# Mutating a minibinder against a DUF1905 domain-containing protein

The target is a DUF1905 domain-containing protein.

Target sequence: MSETFRATLVREDGVGTWTYLTVPPGVAARLGTAARIPVVAEVEGVSFTSSVMTGPEQSRYLVVNRSVRDQAGVTDGDTVSVRLRVDTAERRVEAPGDLTEALAAAPTARETYEALSYSRQKEYVTWIEAAKRPETRQRRLAKALDLLAEGRTLKG

Starting binder sequence: QSIYDKKKSAFERYRKTKDVEEFKRRFREALKALEEETGDKQSSEEIFRFLFDFLYKEYRDDIIELLKKSGLLKDEEKDDPEIVYERLRLLVQ

Predicted structure:
Amino acid sequence: MSETFRATLVREDGVGTWTYLTVPPGVAARLGTAARIPVVAEVEGVSFTSSVMTGPEQSRYLVVNRSVRDQAGVTDGDTVSVRLRVDTAERRVEAPGDLTEALAAAPTARETYEALSYSRQKEYVTWIEAAKRPETRQRRLAKALDLLAEGRTLKG
Amino acid sequence: QSIYDKKKSAFERYRKTKDVEEFKRRFREALKALEEETGDKQSSEEIFRFLFDFLYKEYRDDIIELLKKSGLLKDEEKDDPEIVYERLRLLVQ
Repeated sequence: MSETFRATLVREDGVGTWTYLTVPPGVAARLGTAARIPVVAEVEGVSFTSSVMTGPEQSRYLVVNRSVRDQAGVTDGDTVSVRLRVDTAERRVEAPGDLTEALAAAPTARETYEALSYSRQKEYVTWIEAAKRPETRQRRLAKALDLLAEGRTLKG
Repeated sequence: QSIYDKKKSAFERYRKTKDVEEFKRRFREALKALEEETGDKQSSEEIFRFLFDFLYKEYRDDIIELLKKSGLLKDEEKDDPEIVYERLRLLVQ
């Protein structure tokens, strides 16, 4: 999914110095509900990776750093053309081959696993990979599949 | 309910109860949820610093009162938002 819109760059006075733009509510709704959504963005033809942040009243902001602003020739107060999409590379934990194969054979567990947040997926992967002996790894893999089939996370 | 709303709720409840320990529990829960959501402590800290600018605009007096009651802020330090931010971080670690 790639979204396009125009927005005005704003500089926030406060503790930090941030230059950001507001993502329109319709666009923001299609991106998701996470507190930070990693994105691939383009501002006035300059591509970069960044995050869409959630602020007050469920507003969504894209931070546009100085390097991008300098390359694009823009500053706060300017209205800019924006293209963005969710950065799926940053959302994915690299699953080991044995877990990937096991999930392919277990659709219910796979659906649960794919719906998990990054941190919850990383918990499973880290726990499985921490096993030093093959027998322990196989037991952890089997247990993970059982928990996932029940719709559960590793820690609860 | 967003991570910002959970942090806002902790301040709104503190306003009513004046209970510092309850505030710390609620705020820590919100921060832990953010760490779980992002999967990365550095990213969660960057988001917290970004959100602090919005929270400070609305809850400056509550934050200052909370930090003074906790012994983490002197009156002469209250007008430096960087100091206030760092002391709030210490309180909720």

All structures and changes in binding described here are computed predictions, not experimental measurements.

## 1. Aspartate 53 to asparagine

Changing aspartate 53 to asparagine, in the binder's third helix, is predicted to strengthen binding greatly. The aspartate lies against the target's Gly14 and Val15, hydrogen bonding to Trp18 and the backbone of Val15 and Gly16. Asparagine keeps only the Val15 hydrogen bond and rests against Val15 and Glu12. Elsewhere, binder Arg49 gains contact with target Val15 and Trp18, binder Thr38 meets target Arg36, and binder Pro81 leaves Val15.

Since hydrogen bonds are lost, the benefit may come from removing a negative charge near Glu12. This candidate becomes the reference.

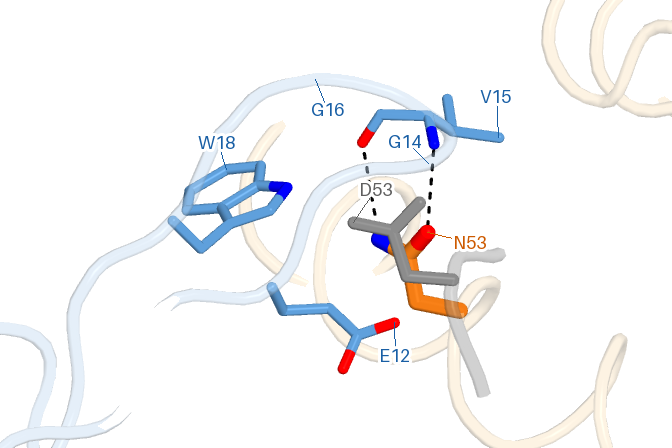
Binder aspartate 53 (gray) to asparagine (orange), with target Glu12, Gly14, Val15, Gly16 and Trp18 in blue. The close-ups each come from a single predicted structure, whose polar contacts are dashed; the text counts only contacts that most of the models share.

## 2. Lysine 41 to leucine

With lysine 41 to leucine, also in helix 3, the candidate is inferior by the score. Neither side chain holds a lasting contact with the target, so the contacts offer no explanation. Lys41 stays.

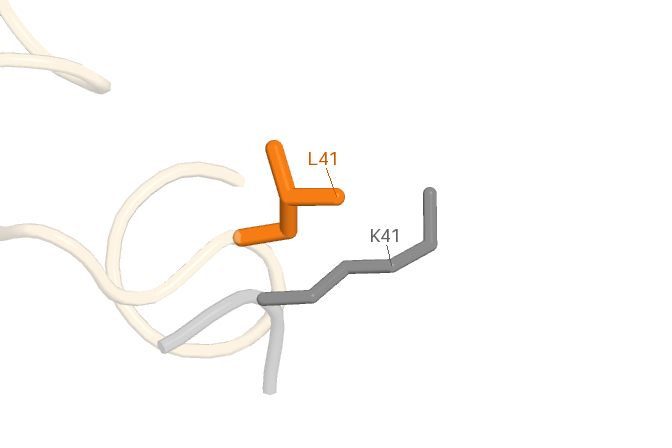
Binder lysine 41 to leucine, with no target residue near enough to show.

## 3. Serine 43 to glutamate

Serine 43 to glutamate is expected to enhance affinity by a wide margin. From this spot on helix 3, serine has no stable partner on the target. The longer, negatively charged glutamate lies along the target's Arg36, forms a salt bridge with it and hydrogen bonds to target Ser51. The backbone of binder Thr38 also gains hydrogen bonds to target Arg36 and Arg91, while binder Leu51 meets target Tyr61.

Pairing with Arg36 plausibly steadies this whole basic patch. The candidate, carrying both Asn53 and Glu43, is now the reference.

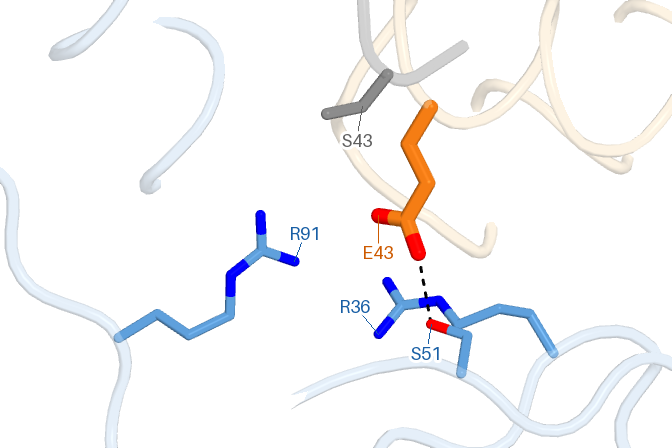
Binder serine 43 to glutamate, with target Arg36, Ser51 and Arg91.

## 4. Lysine 57 to arginine

Predicted binding is essentially unchanged by lysine 57 to arginine. Either side chain reaches from helix 3 to form a salt bridge with the target's Glu12, suggesting that the positive charge matters more than the group carrying it. The reference keeps lysine.

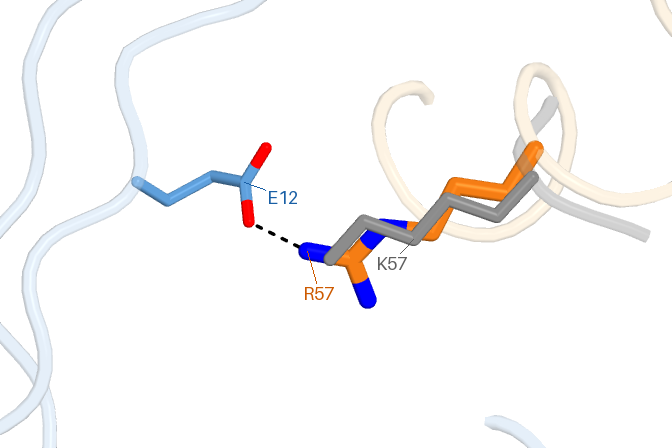
Binder lysine 57 to arginine, beside target Glu12.

## 5. Phenylalanine 50 to tyrosine

Mutating phenylalanine 50 to tyrosine is predicted to diminish binding sharply. The phenylalanine projects from helix 3 into a hydrophobic patch formed by the target's Trp18, Tyr20, Met53, Tyr61 and Val63. The tyrosine candidate cannot be placed reliably, so its contacts are unknown. A reasonable inference is that this snug site has no room or partner for an added hydroxyl. Phe50 is retained.

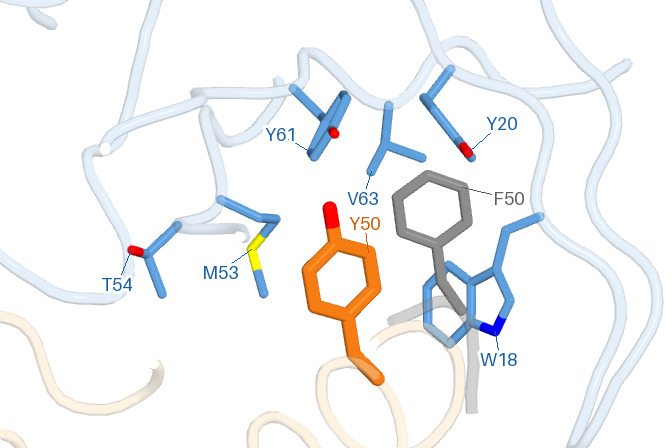
Binder phenylalanine 50 to tyrosine, among target Trp18, Tyr20, Met53, Thr54, Tyr61 and Val63.

## 6. Tyrosine 85 to phenylalanine

In helix 4, tyrosine 85 to phenylalanine leaves expected affinity about where it was. Both rings rest on the target's Val15, so the hydroxyl appears dispensable. The mutation is not carried forward.

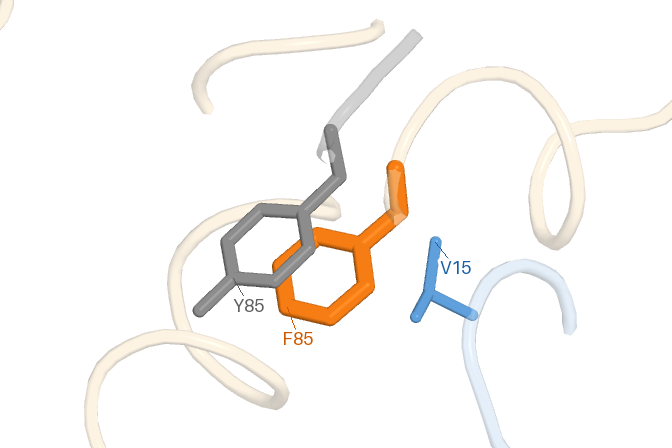
Binder tyrosine 85 to phenylalanine, next to target Val15.

## 7. Glutamate 43 to alanine

Glutamate 43 to alanine is predicted to weaken binding. The methyl group keeps none of glutamate's contacts with target Arg36 and Ser51. The backbone hydrogen bonds from binder Thr38 to target Arg36 and Arg91 disappear too, as does a salt bridge between binder Asp40 and target Lys122. Like the comparison with serine, this suggests that a long acidic side chain supports the surrounding polar network. Glu43 stays.

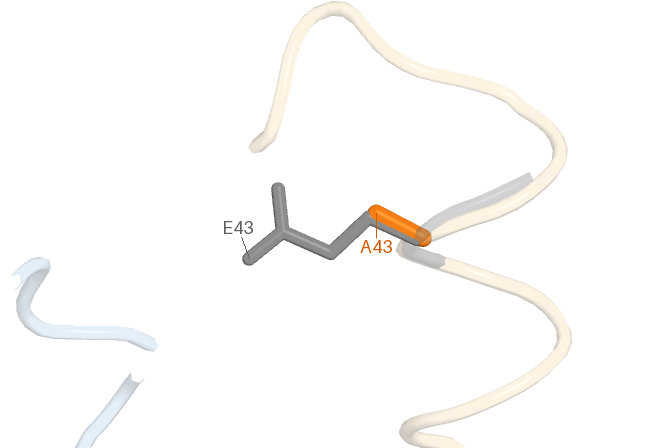
Binder glutamate 43 to alanine, with the old binder superimposed on the new pose and no target residue close enough to draw.

## 8. Tyrosine 85 to methionine

The candidate with tyrosine 85 to methionine is far inferior by the score. Methionine still touches the target's Val15, and binder Asn53 picks up target Gly14. However, binder Thr38 loses its backbone hydrogen bond to target Arg36, and binder Leu51 parts from target Tyr61.

Given that phenylalanine is tolerated, a rigid ring here may seat the binder in a way that a flexible chain cannot. The reference keeps Tyr85.

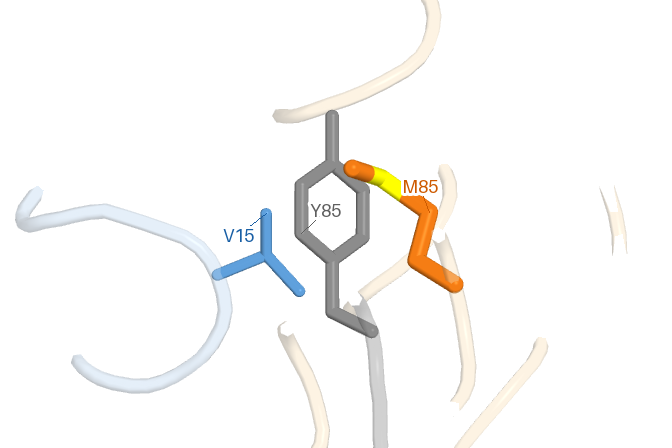
Binder tyrosine 85 to methionine, next to target Val15.

## 9. Isoleucine 47 to leucine

Isoleucine 47 to leucine, in helix 3, is expected to reduce affinity. Isoleucine spans the target's Arg36 and Met53, whereas leucine reaches only Met53. Binder Glu43 also stops packing against Arg36, and binder Phe50 against Met53. New contacts from binder Ser2 to target Thr54 and from binder Leu51 to Met53 apparently do not compensate. The two residues are isomers, so the position of the branch probably sets the fit. Ile47 remains.

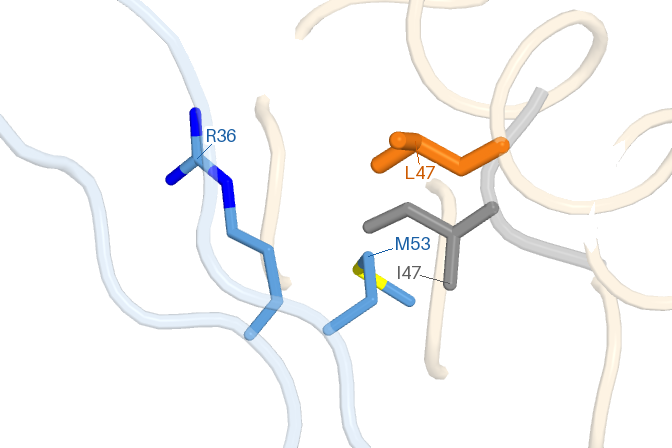
Binder isoleucine 47 to leucine, with target Arg36 and Met53.

## 10. Glutamate 82 to threonine

Glutamate 82 to threonine makes no appreciable difference to predicted binding. The glutamate, on helix 4, touches the target's Val15 and hydrogen bonds to the backbone of its Gly16; threonine only grazes Gly14 and Val15. The salt bridge from binder Asp40 to target Lys122 is also lost. These contacts seem to add little overall, and the reference is unchanged.

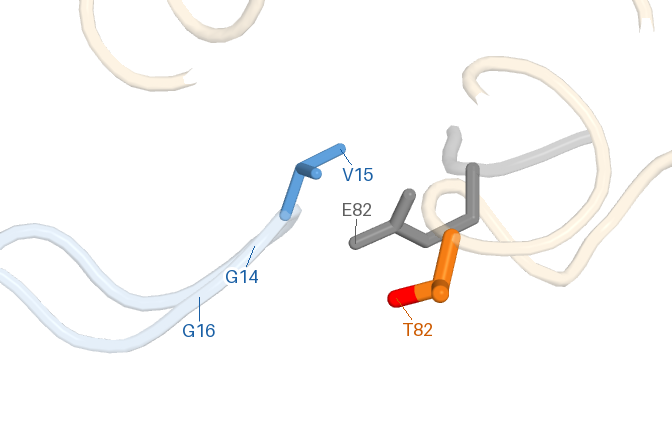
Binder glutamate 82 to threonine, near target Gly14, Val15 and Gly16.

## 11. Phenylalanine 54 to leucine

Changing phenylalanine 54 to leucine is predicted to weaken binding severely. One helical turn beyond binder Phe50, this ring lies against the target's Tyr20, Pro56 and Tyr61. No trustworthy arrangement emerges for the leucine candidate. Aromatic rings pack well against proline and one another, and the smaller leucine presumably cannot supply the same broad face. Phe54 is kept.

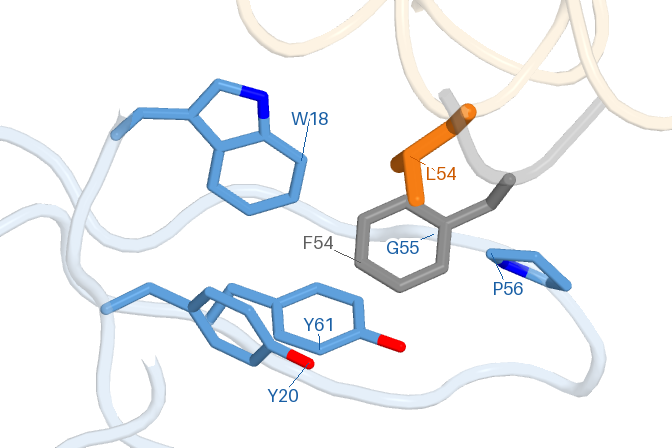
Binder phenylalanine 54 to leucine, with target Trp18, Tyr20, Gly55, Pro56 and Tyr61.

## 12. Asparagine 53 to serine

Reduced affinity is expected from asparagine 53 to serine. Serine preserves the hydrogen bond to the target's Val15 backbone, but leans on Gly14 instead of Glu12 and Val15. Among other shifts, binder Ile3 and Glu37 both let go of target Ala35. Being neutral and polar is apparently not enough, and asparagine's extra reach may matter. Asn53 stays.

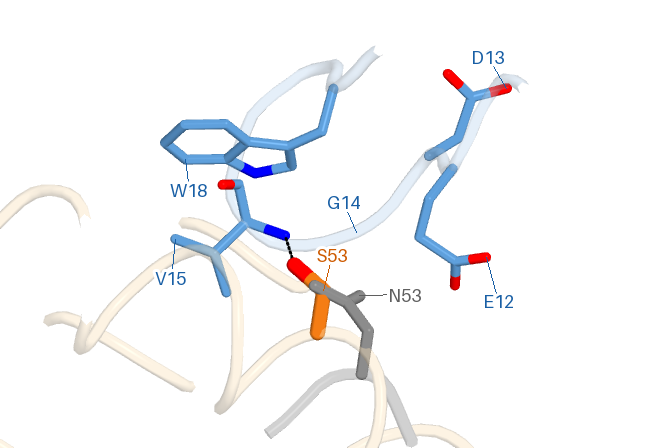
Binder asparagine 53 to serine, with target Glu12, Asp13, Gly14, Val15 and Trp18.

## 13. Glutamate 46 to tyrosine

Glutamate 46 to tyrosine, in helix 3, is predicted to diminish binding greatly. Glutamate only brushes the target's Trp18, while tyrosine packs against it. Meanwhile binder Glu37 loses its packing with target Ala35, binder Thr38 its backbone hydrogen bond to target Arg36, and binder Leu51 its contact with target Tyr61. The bulky ring may gain its contact by nudging the rest of the binder out of place. The candidate is set aside.

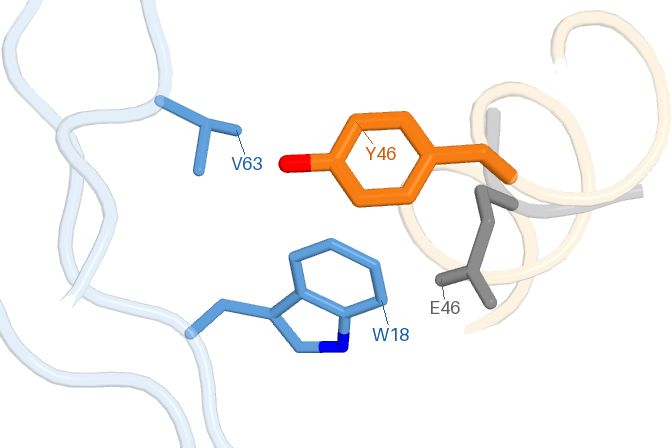
Binder glutamate 46 to tyrosine, beside target Trp18 and Val63.

## 14. Glutamate 46 to aspartate

By the score, glutamate 46 to aspartate is inferior to the reference. Aspartate also packs against target Trp18, while binder Ile3 and Glu37 leave target Ala35, with Glu37 moving onto target Arg36. The charge is conserved and the side chain is smaller, so neither charge nor bulk alone explains both mutations here. Closer contact with Trp18 may come at the expense of the fit around Ala35. Glu46 remains.

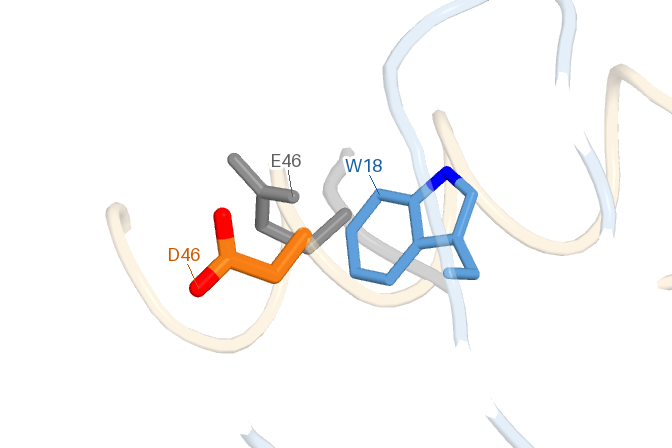
Binder glutamate 46 to aspartate, beside target Trp18.

## 15. Asparagine 53 to leucine

Asparagine 53 to leucine is expected to reduce affinity. Leucine touches the target's Glu12 and Trp18, but its side chain cannot hydrogen bond to the Val15 backbone. Binder Glu37 also loses target Ala35, and binder Thr38 its backbone hydrogen bond to target Arg36. Of the residues tried here, only asparagine combines neutrality, reach and hydrogen bonding, which probably explains its advantage. It is retained.

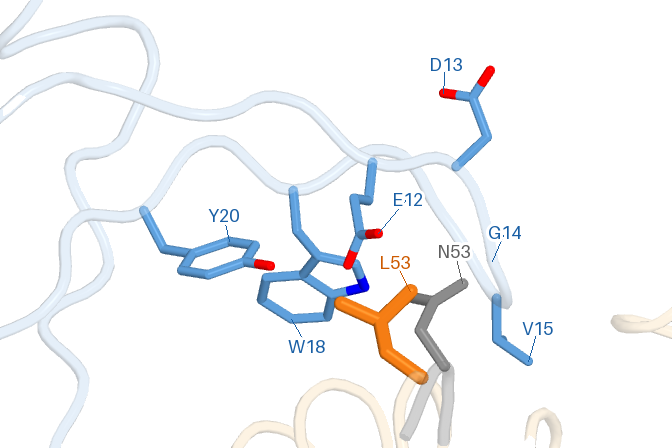
Binder asparagine 53 to leucine, with target Glu12, Asp13, Gly14, Val15, Trp18 and Tyr20.

## The resulting design and the target's preferences

The best design overall is candidate 3, which combines aspartate 53 to asparagine with serine 43 to glutamate. It is far superior to the start by the score, and its interface is modelled with confidence.

Final binder sequence: QSIYDKKKSAFERYRKTKDVEEFKRRFREALKALEEETGDKQESEEIFRFLFNFLYKEYRDDIIELLKKSGLLKDEEKDDPEIVYERLRLLVQ

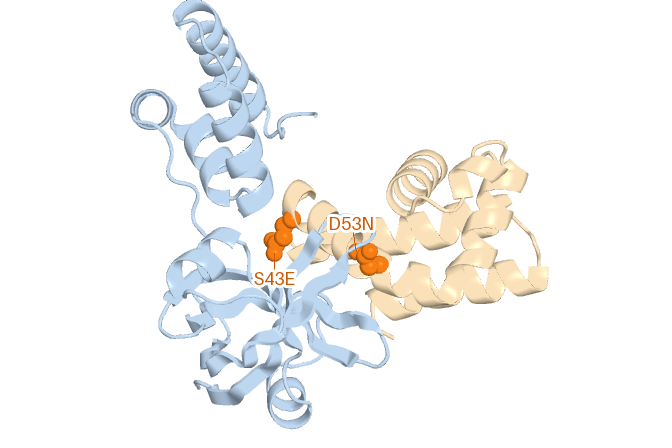
The final complex, with the target pale blue, the binder pale orange and the mutated side chains Glu43 and Asn53 as orange spheres.

The predictions favor an interface carried by the binder's third helix. Its hydrophobic core is phenylalanine at 50 and 54, against the target's aromatic patch and Pro56, with isoleucine at 47 spanning target Arg36 and Met53. On one flank, glutamate at binder position 43 engages target Arg36 and Ser51. On the other, asparagine at 53 meets the target's Val15 backbone, lysine or arginine at 57 pairs with target Glu12, and an aromatic ring at 85 covers Val15.

The same predictions argue against a hydroxyl on binder Phe50, leucine at 41, 47 or 54, methionine at 85 and a short side chain at 43. They also disfavor aspartate, serine or leucine at 53, and tyrosine or aspartate at 46, despite the closer contact those last two make with target Trp18.